Scientist: The target is a fimbrial-type adhesion domain-containing protein from Burkholderia cepacia, possibly just one domain of it.

Target: MLVSWLGTWTNEAQASSSTVNVYGDITASACNVVKSDQSKRVTLGSIPSKQFAGVGSTGLLVPFTLSLENCMASASGVSVTFNGSADLTNSNLLAVNTGGGAASGIGIELLDDTRTQIPINSASKVYSFTGDAGRVHLKFFARYMATQPTVTSGDANASMTFTLSYQ

Starting nanobody: QVQLVESGGGLVQPGGRLRLSCAASGFTSSIYIWQWYRQSPGTERELVAAILGDGSFTDYGDSVKGRFTISRDNAKTTVYLEMNSLKPEDTATYYCSALAGGRWYWGRGTQVTVSS

Computed backbone of the complex, before any changes:
């Protein structure tokens, strides 16, 4: 008796992975990074390569946060530097991992809460500690951006770390 | 089949209000992010509002902050956009989008026209 799963083909159109792994680099600091944000996964979603209409065209904005707690009363603000491999064509972008099955012709743009680009490896604006309470939520966006006229489909993953600089 | 269907658009006078709805059907995964976008002829597509499916994050475009409110009803699998104090520059086609199961989905859009 052949097992019926020779007749069950579950060929899912599951291919592309589209996540950014974000790791905290914790040093002497005025606040603690909330534990869940010390190692964070941001899903950007799969976007058909045909939706990129040339260099500089983008995918959708995906919000994410980094939350801080137990901030010292003397701290008035913080800037964030996201550290990672820069895209070879557009050095403001986080490079997507390479290898077999990887997408090409895209990088990852990071933006602050006003949707101003934060170049990879460069400090953001200073986020002010307004509002109070025991937690501070730093809001960001990420999206894909085309670096070539033609984007090829595939896995579009990356990793980066972040470093906080307090005022 | 997965569908997003916008409704609630129409013609309204300046200072008026509208409530847009976007109903999702056919999804097998929870919706991770809801977004509203808009586009007028001759302009770029603009993010209007975003809400995470668990409600932990909302954000608004600068031109609509304080006037528009995004909300969702998970039981109805529906996102809403309450638009108050409407201005002629809010005239656009409004599109719903959703991220679920690692994929983005779009509605067909609904027209909002603000004029006297």
């Amino acid at each position: 008796m052949l097992v019926s799963w020779l007749g069950t083909w579950t060929n899912e159109a599951q291919a592309s992975s589209s996540t950014v792994n974000v790791y905290g680099d914790i040093t002497a600091s005025a606040c603690n990074v909330v534990k869940s944000d010390q190692s964070k996964r941001v899903t950007l979603g799969s976007i058909p390569s045909k939706q990129f209409a040339g260099v500089g065209s983008t995918g959708l904005l995906v919000p994410f946060t980094l939350s801080l707690e137990n901030c010292m009363a003397s701290a008035s603000g913080v800037s964030v530097t996201f550290n990672g491999s820069a895209d070879l064509t557009n050095s403001n972008l986080l490079a997507v991992n390479t290898g077999g099955g990887a997408a090409s012709g895209i990088g990852i743009e990071l933006l602050d809460d006003t949707r101003t680009q934060i170049p990879i490896n460069s400090a953001s604006k200073v986020y002010s500690f307004t509002g109070d309470a025991g937690r501070v939520h730093l809001k960001f966006f990420a999206r894909y951006m085309a670096t070539q006229p033609t984007v090829t489909s595939g896995d579009a993953n990356a990793s980066m770390t972040f470093t906080l600089s307090y005022q | 089949q997965v569908q997003l269907v916008e409704s609630g658009g129409g013609l309204v006078q300046p200072g008026g209000r509208l409530r847009l709805s976007c109903a999702a059907s056919g999804f097998t995964s929870s919706i991770y992010i809801w977004q509203w976008y808009r586009q007028s002829p001759g302009t770029e597509r603009e993010l209007v509002a975003a809400i995470l499916g668990d409600g932990s994050f909302t954000d608004y475009g600068d031109s609509v902050k304080g006037r528009f409110t995004i909300s969702r009803d998970n039981a109805k699998t529906t996102v809403y956009l309450e638009m108050n104090s409407l201005k002629p520059e809010d005239t656009a086609t409004y599109y719903c989008s959703a991220l679920a199961g690692g994929r983005w989905y779009w509605g067909r859009g609904t027209q909002v026209t603000v004029s006297s």

Where is the site?

Colleague: It spans target strands carrying Val62, Pro63, Thr65 and His137 to Phe141, and loops carrying Thr43 to Ile47, Leu60, Leu61 and Arg115. Numbering is sequential along each chain, not an antibody scheme. All structures and binding effects here come from computation, not measurement.

Scientist: Each round edits the parent, the best nanobody so far. What about S56T/G102K? In CDR2, Ser56 has no steady contact; in CDR3, Gly102 hydrogen-bonds backbone to backbone with target Ser46.

Colleague: The pair is predicted to boost binding and becomes the parent. Thr56 grazes target Thr65, His137 and Lys139, while Lys102 adds a backbone hydrogen bond to Ser46. Either substitution could be responsible.

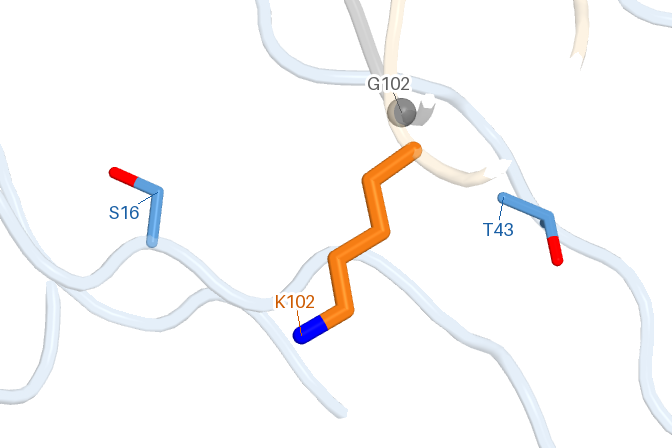
G102K near target Ser16 and Thr43, with the old side chain gray, the new one orange and target residues blue. In every panel, a dashed line is a polar contact in that particular model; some don't hold up in repeat predictions, and the text doesn't count them.

Scientist: And I33L in CDR1? Ile33 rests against target Val62 and Pro63.

Colleague: It is predicted to boost binding, so it stays. Leu33 keeps those contacts, binder Tyr32 gains a hydrogen bond to Pro63's backbone, and binder Leu99 now meets target Thr43 and Val62. Moving the side chain's branch may let its neighbours settle closer.

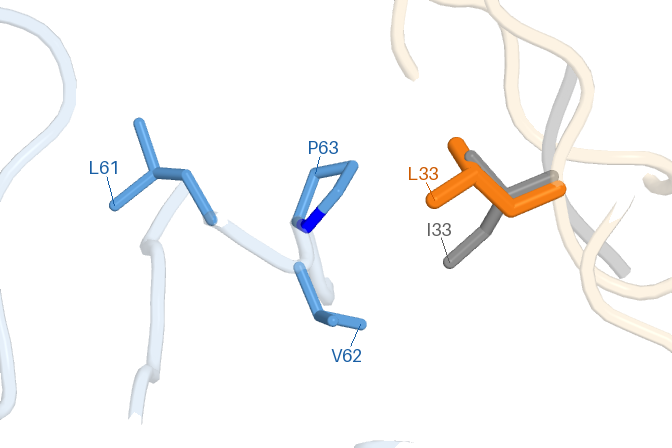
I33L with target Leu61, Val62 and Pro63.

Scientist: What does G53S do? Gly53, in CDR2, has no lasting target contact.

Colleague: A boost in binding is predicted, and Ser53 joins the parent. It has no lasting contact either, so the contacts don't explain the gain.

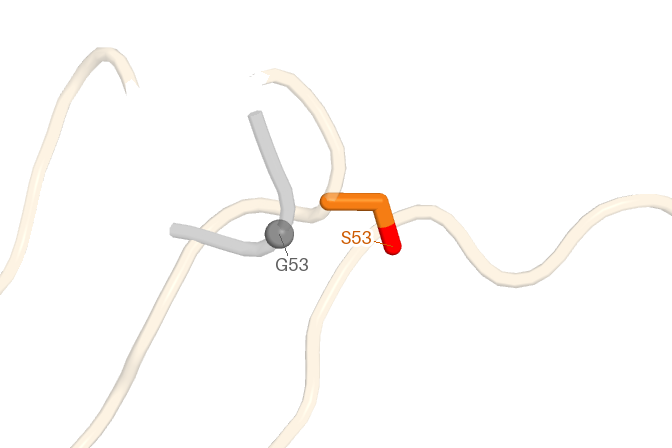
G53S, with no target residue close enough to draw.

Scientist: Take L99Y/K102R in CDR3. Leu99 touches target Thr43 and Val62, and Lys102 bonds to Ser46 through its backbone.

Colleague: Together they are predicted to diminish binding sharply. No reliable binding arrangement emerges. Tyrosine's ring might crowd the space leucine fills, but arginine's share is unknown.

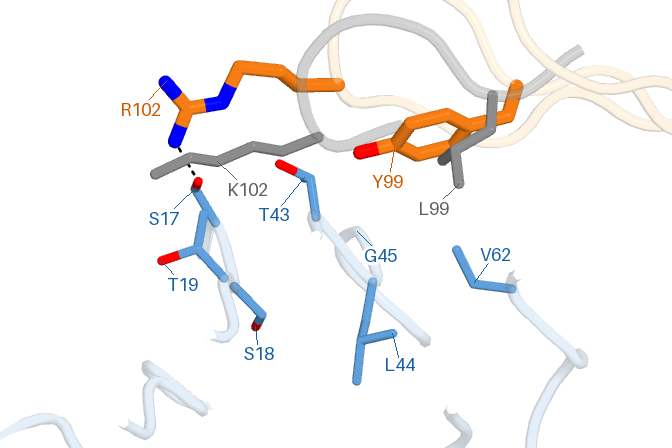
L99Y/K102R with target residues including Thr43, Gly45 and Val62.

Scientist: How about L33Q? In this parent, Leu33 lies against target Pro63.

Colleague: That is predicted to diminish binding. Gln33 still reaches Pro63, but binder Tyr32 loses its hydrogen bond, and binder Leu99 and Trp104 lose target Val62. A polar amide probably suits this nonpolar patch less well.

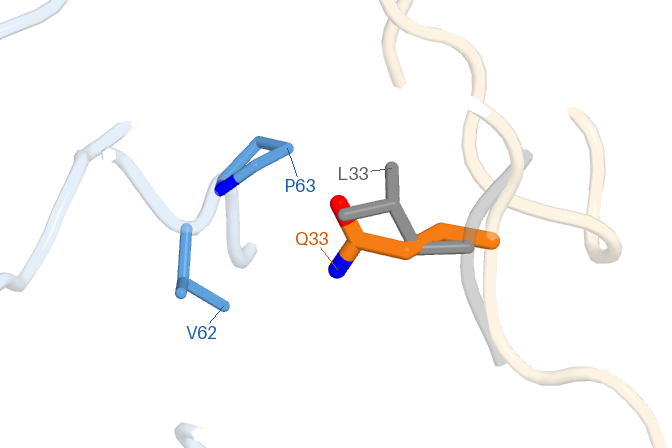
L33Q with target Val62 and Pro63.

Scientist: And T56S? Thr56 now hydrogen-bonds to target Thr65 and nestles against it and His137.

Colleague: The reversal is predicted to diminish binding, so threonine stays. Ser56 holds no steady contact here. Both have a hydroxyl, so threonine's extra methyl probably adds packing and helps position it.

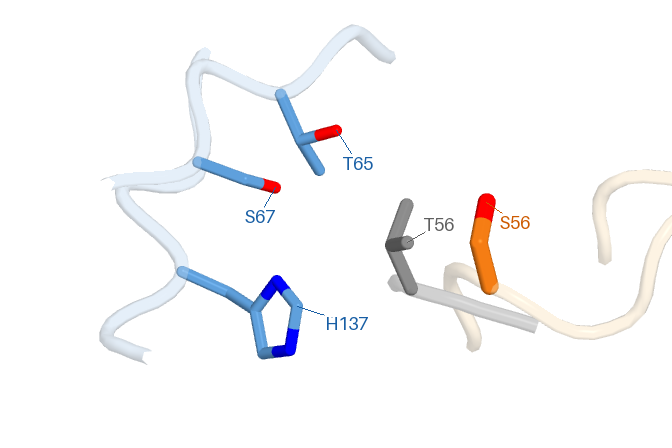
T56S with target Thr65, Ser67 and His137.

Scientist: What about W104A in CDR3? Trp104 hydrogen-bonds to target Leu44's backbone and covers Gly45, Leu60 and Val62.

Colleague: It is predicted to diminish binding greatly, leaving no dependable model of the complex. Alanine offers neither the broad ring nor its hydrogen-bond donor, suggesting that tryptophan anchors this side.

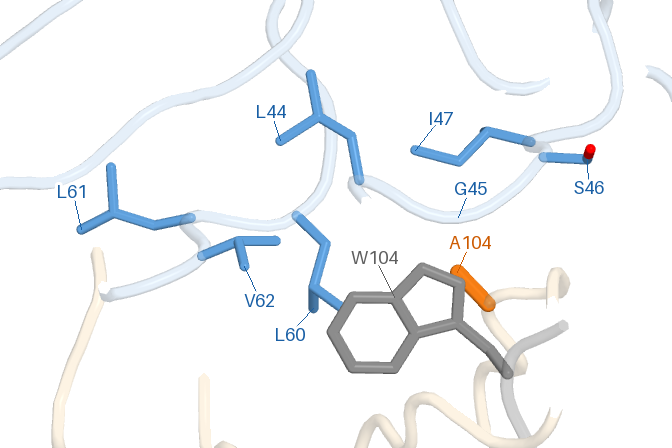
W104A with target Leu44 to Ile47 and Leu60 to Val62.

Scientist: Then T56L/W104D? Thr56 engages target Thr65 and His137, and Trp104 spans Leu44, Gly45, Leu60 and Val62.

Colleague: The combination is predicted to diminish binding steeply. Leu56 retains only His137. Asp104 contacts Gly45 and Ser46, bonding to the latter's backbone. Binder Lys102 trades its Ser46 bonds for one to target Ser18, and binder Gly101 bonds to Thr43. These polar links apparently cannot replace what is lost, though the blame can't be divided.

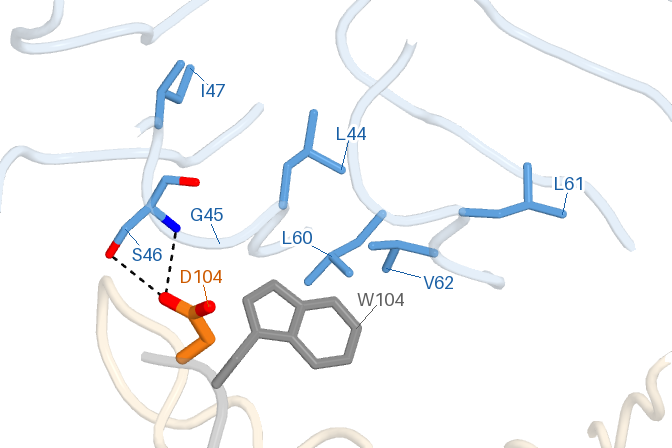
W104D with target Leu44 to Ile47 and Leu60 to Val62.

Scientist: What of R103L? Arg103, in CDR3, makes no consistent contact.

Colleague: Predicted binding is essentially unchanged, and the parent stands. Leu103 only brushes target Ser46, so this side chain probably contributes little.

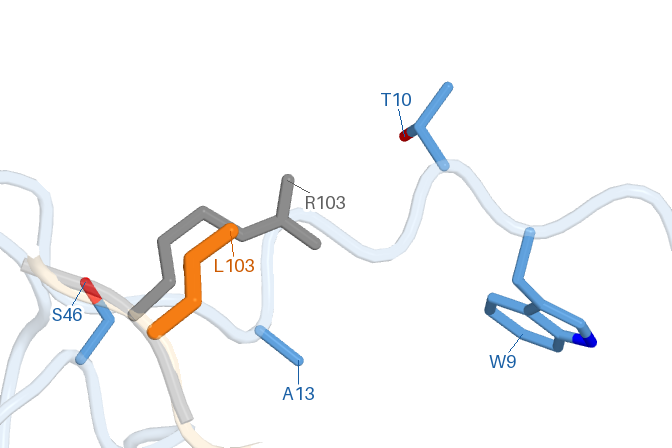
R103L with target Trp9, Thr10, Ala13 and Ser46.

Scientist: Consider T56S/K102G. Thr56 contacts target Thr65 and His137, and Lys102's backbone holds Ser46.

Colleague: This is predicted to diminish binding. Ser56 merely skims Thr65 and Lys139, while Gly102 keeps the Ser46 bonds, which evidently don't require lysine. Since T56S alone also costs predicted binding, it may be explanation enough.

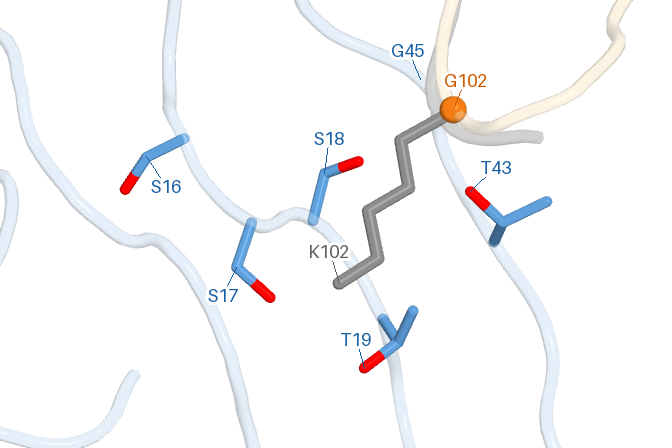
K102G with target Ser16 to Thr19, Thr43 and Gly45.

Scientist: And F57P in CDR2? Phe57 lies across target Pro63, Thr65, Lys139 and Phe141.

Colleague: Proline is predicted to diminish binding severely. It keeps only Thr65 and Lys139, binder Tyr32 loses its Pro63 bond, and binder Thr56 lets go of Thr65. Proline likely lacks the reach, and its constrained backbone may distort the loop.

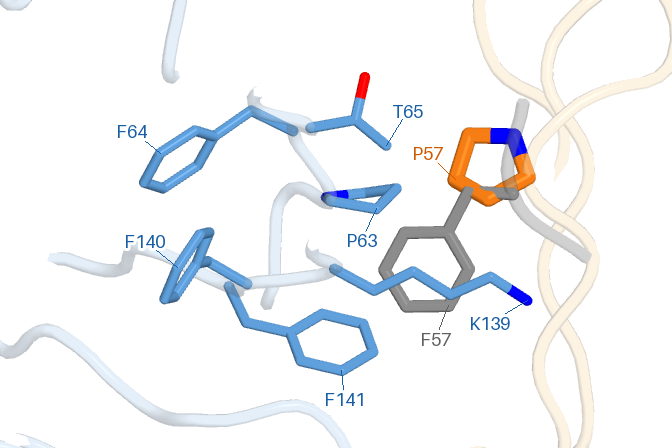
F57P with target Pro63 to Thr65 and Lys139 to Phe141.

Scientist: How does Y32W fare? Tyr32, in CDR1, hydrogen-bonds to target Pro63's backbone.

Colleague: It is predicted to diminish binding. Trp32 finds no stable contact, and binder Thr56 loses Thr65. The bulkier ring, lacking a hydroxyl, probably cannot reproduce tyrosine's bonding geometry.

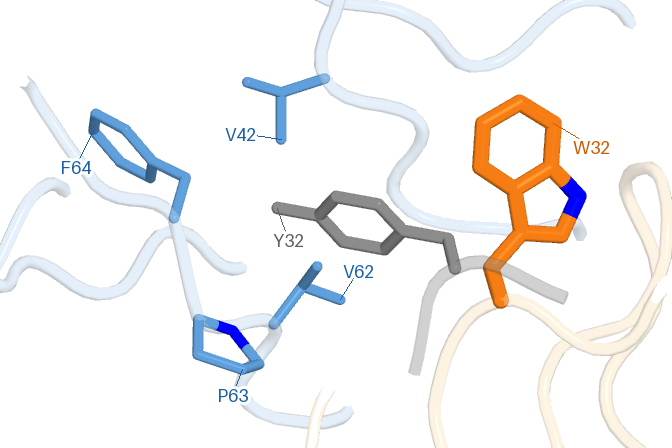
Y32W with target Val42, Val62, Pro63 and Phe64.

Scientist: What about S29F/Q35N in CDR1? Ser29 has no steady contact. Gln35, initially bonded to target Leu61's backbone, now only grazes that residue.

Colleague: The pair is predicted to boost binding and is carried forward. Neither new residue touches the target consistently, so the contacts give no explanation, and neither can be credited alone.

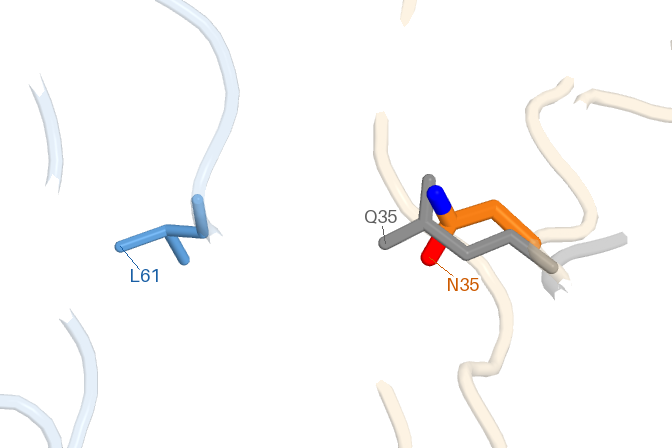
Q35N with target Leu61.

Scientist: And T56S/W104Y? Thr56 still meets target Thr65 and His137, while Trp104 bonds to Leu44 and covers Gly45, Leu60 and Val62.

Colleague: They are predicted to diminish binding, although Ser56 keeps threonine's contacts this time. Tyr104 preserves the Leu44 bond and lies against Leu44, Gly45, Ile47 and Leu60, but not Val62. Smaller side chains may fit less snugly, though tyrosine's own effect isn't isolated.

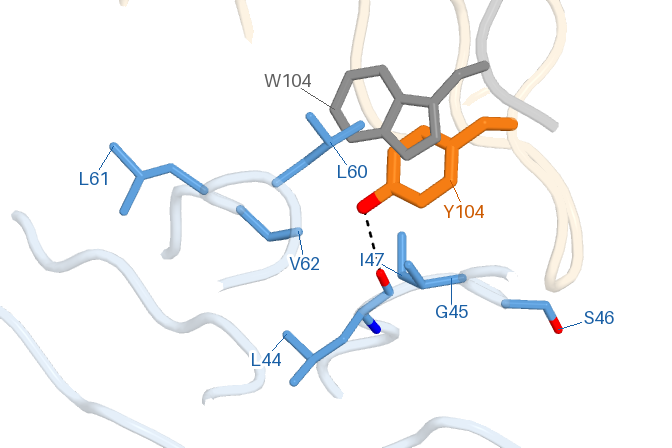
W104Y with target Leu44 to Ile47 and Leu60 to Val62.

Scientist: What happens with F57M? Phe57 now contacts target Pro63, Thr65 and Lys139 through Phe141.

Colleague: Predicted binding holds about level, so the parent keeps phenylalanine. Met57 retains those contacts except Phe140. Nonpolar reach seems to matter more than an aromatic ring.

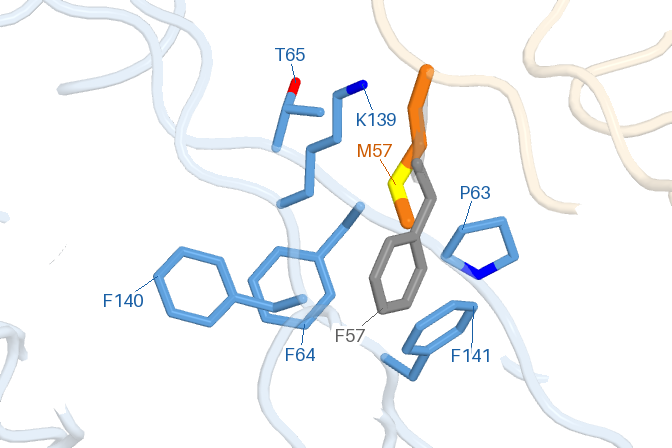
F57M with target Pro63 to Thr65 and Lys139 to Phe141.

Scientist: And K102T? Lys102 has its backbone bonds to target Ser46.

Colleague: There is no real change in predicted binding, and lysine stays. Thr102 makes the same bonds, suggesting that the backbone does the work and the positive charge is dispensable.

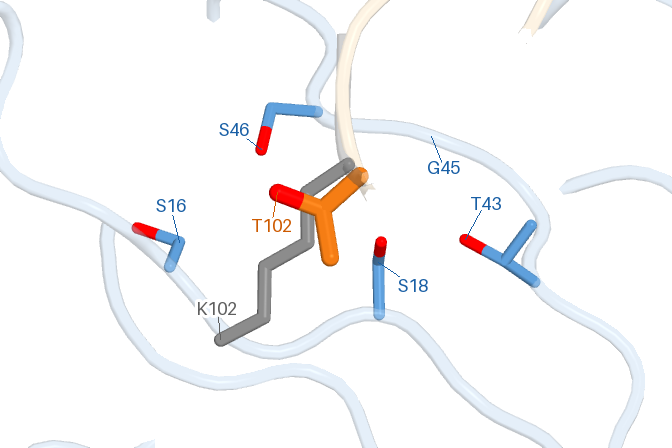
K102T near target Thr43, Gly45 and Ser46, with the old binder laid onto the new pose.

Scientist: What about D59E in CDR2? Asp59 forms a salt bridge with target Arg115 and touches Phe141.

Colleague: It is predicted to diminish binding. Glu59 keeps both interactions and also presses against Arg115, so the contacts don't explain the loss. The longer chain may cost more to hold still.

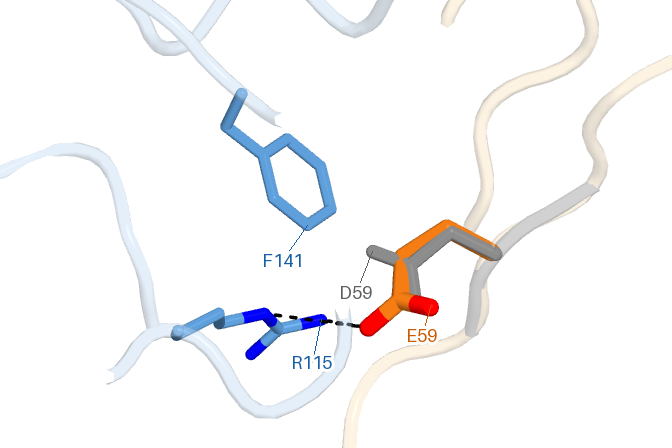
D59E with target Arg115 and Phe141, the old binder laid onto the new pose.

Scientist: Which design is best overall?

Colleague: The one carrying S29F/I33L/Q35N/G53S/S56T/G102K. It is predicted to bind far better than the start, with a confidently modelled interface.

Final nanobody: QVQLVESGGGLVQPGGRLRLSCAASGFTFSIYLWNWYRQSPGTERELVAAILSDGTFTDYGDSVKGRFTISRDNAKTTVYLEMNSLKPEDTATYYCSALAGKRWYWGRGTQVTVSS

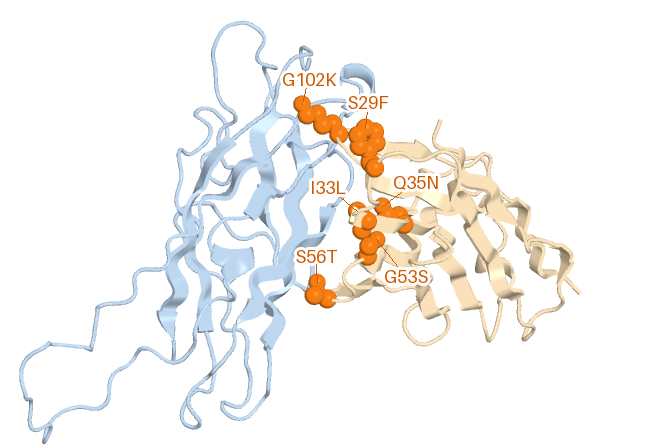
The final complex, target pale blue and binder pale orange, with side chains that differ from the start as orange spheres.

Scientist: So what does this target want from a binder?

Colleague: The predictions favor nonpolar cover over target Leu60, Val62, Pro63 and Phe141. On the binder, that means tryptophan at 104, leucine at 33, and phenylalanine or methionine at 57, supported by Tyr37, Leu52 and Leu99.

Around that cover, they favor well-placed polar links: binder Tyr32 to Pro63's backbone, Thr56 to Thr65, Trp104 to Leu44's backbone, and Asp59 and the Tyr60 backbone to Arg115. Binder position 102 holds Ser46 through its backbone, with lysine or threonine serving about equally.

They argue against alanine at binder position 104, proline at 57, glutamine at 33, tryptophan at 32, serine at 56 and glutamate at 59, and against the pairs L99Y/K102R and T56L/W104D.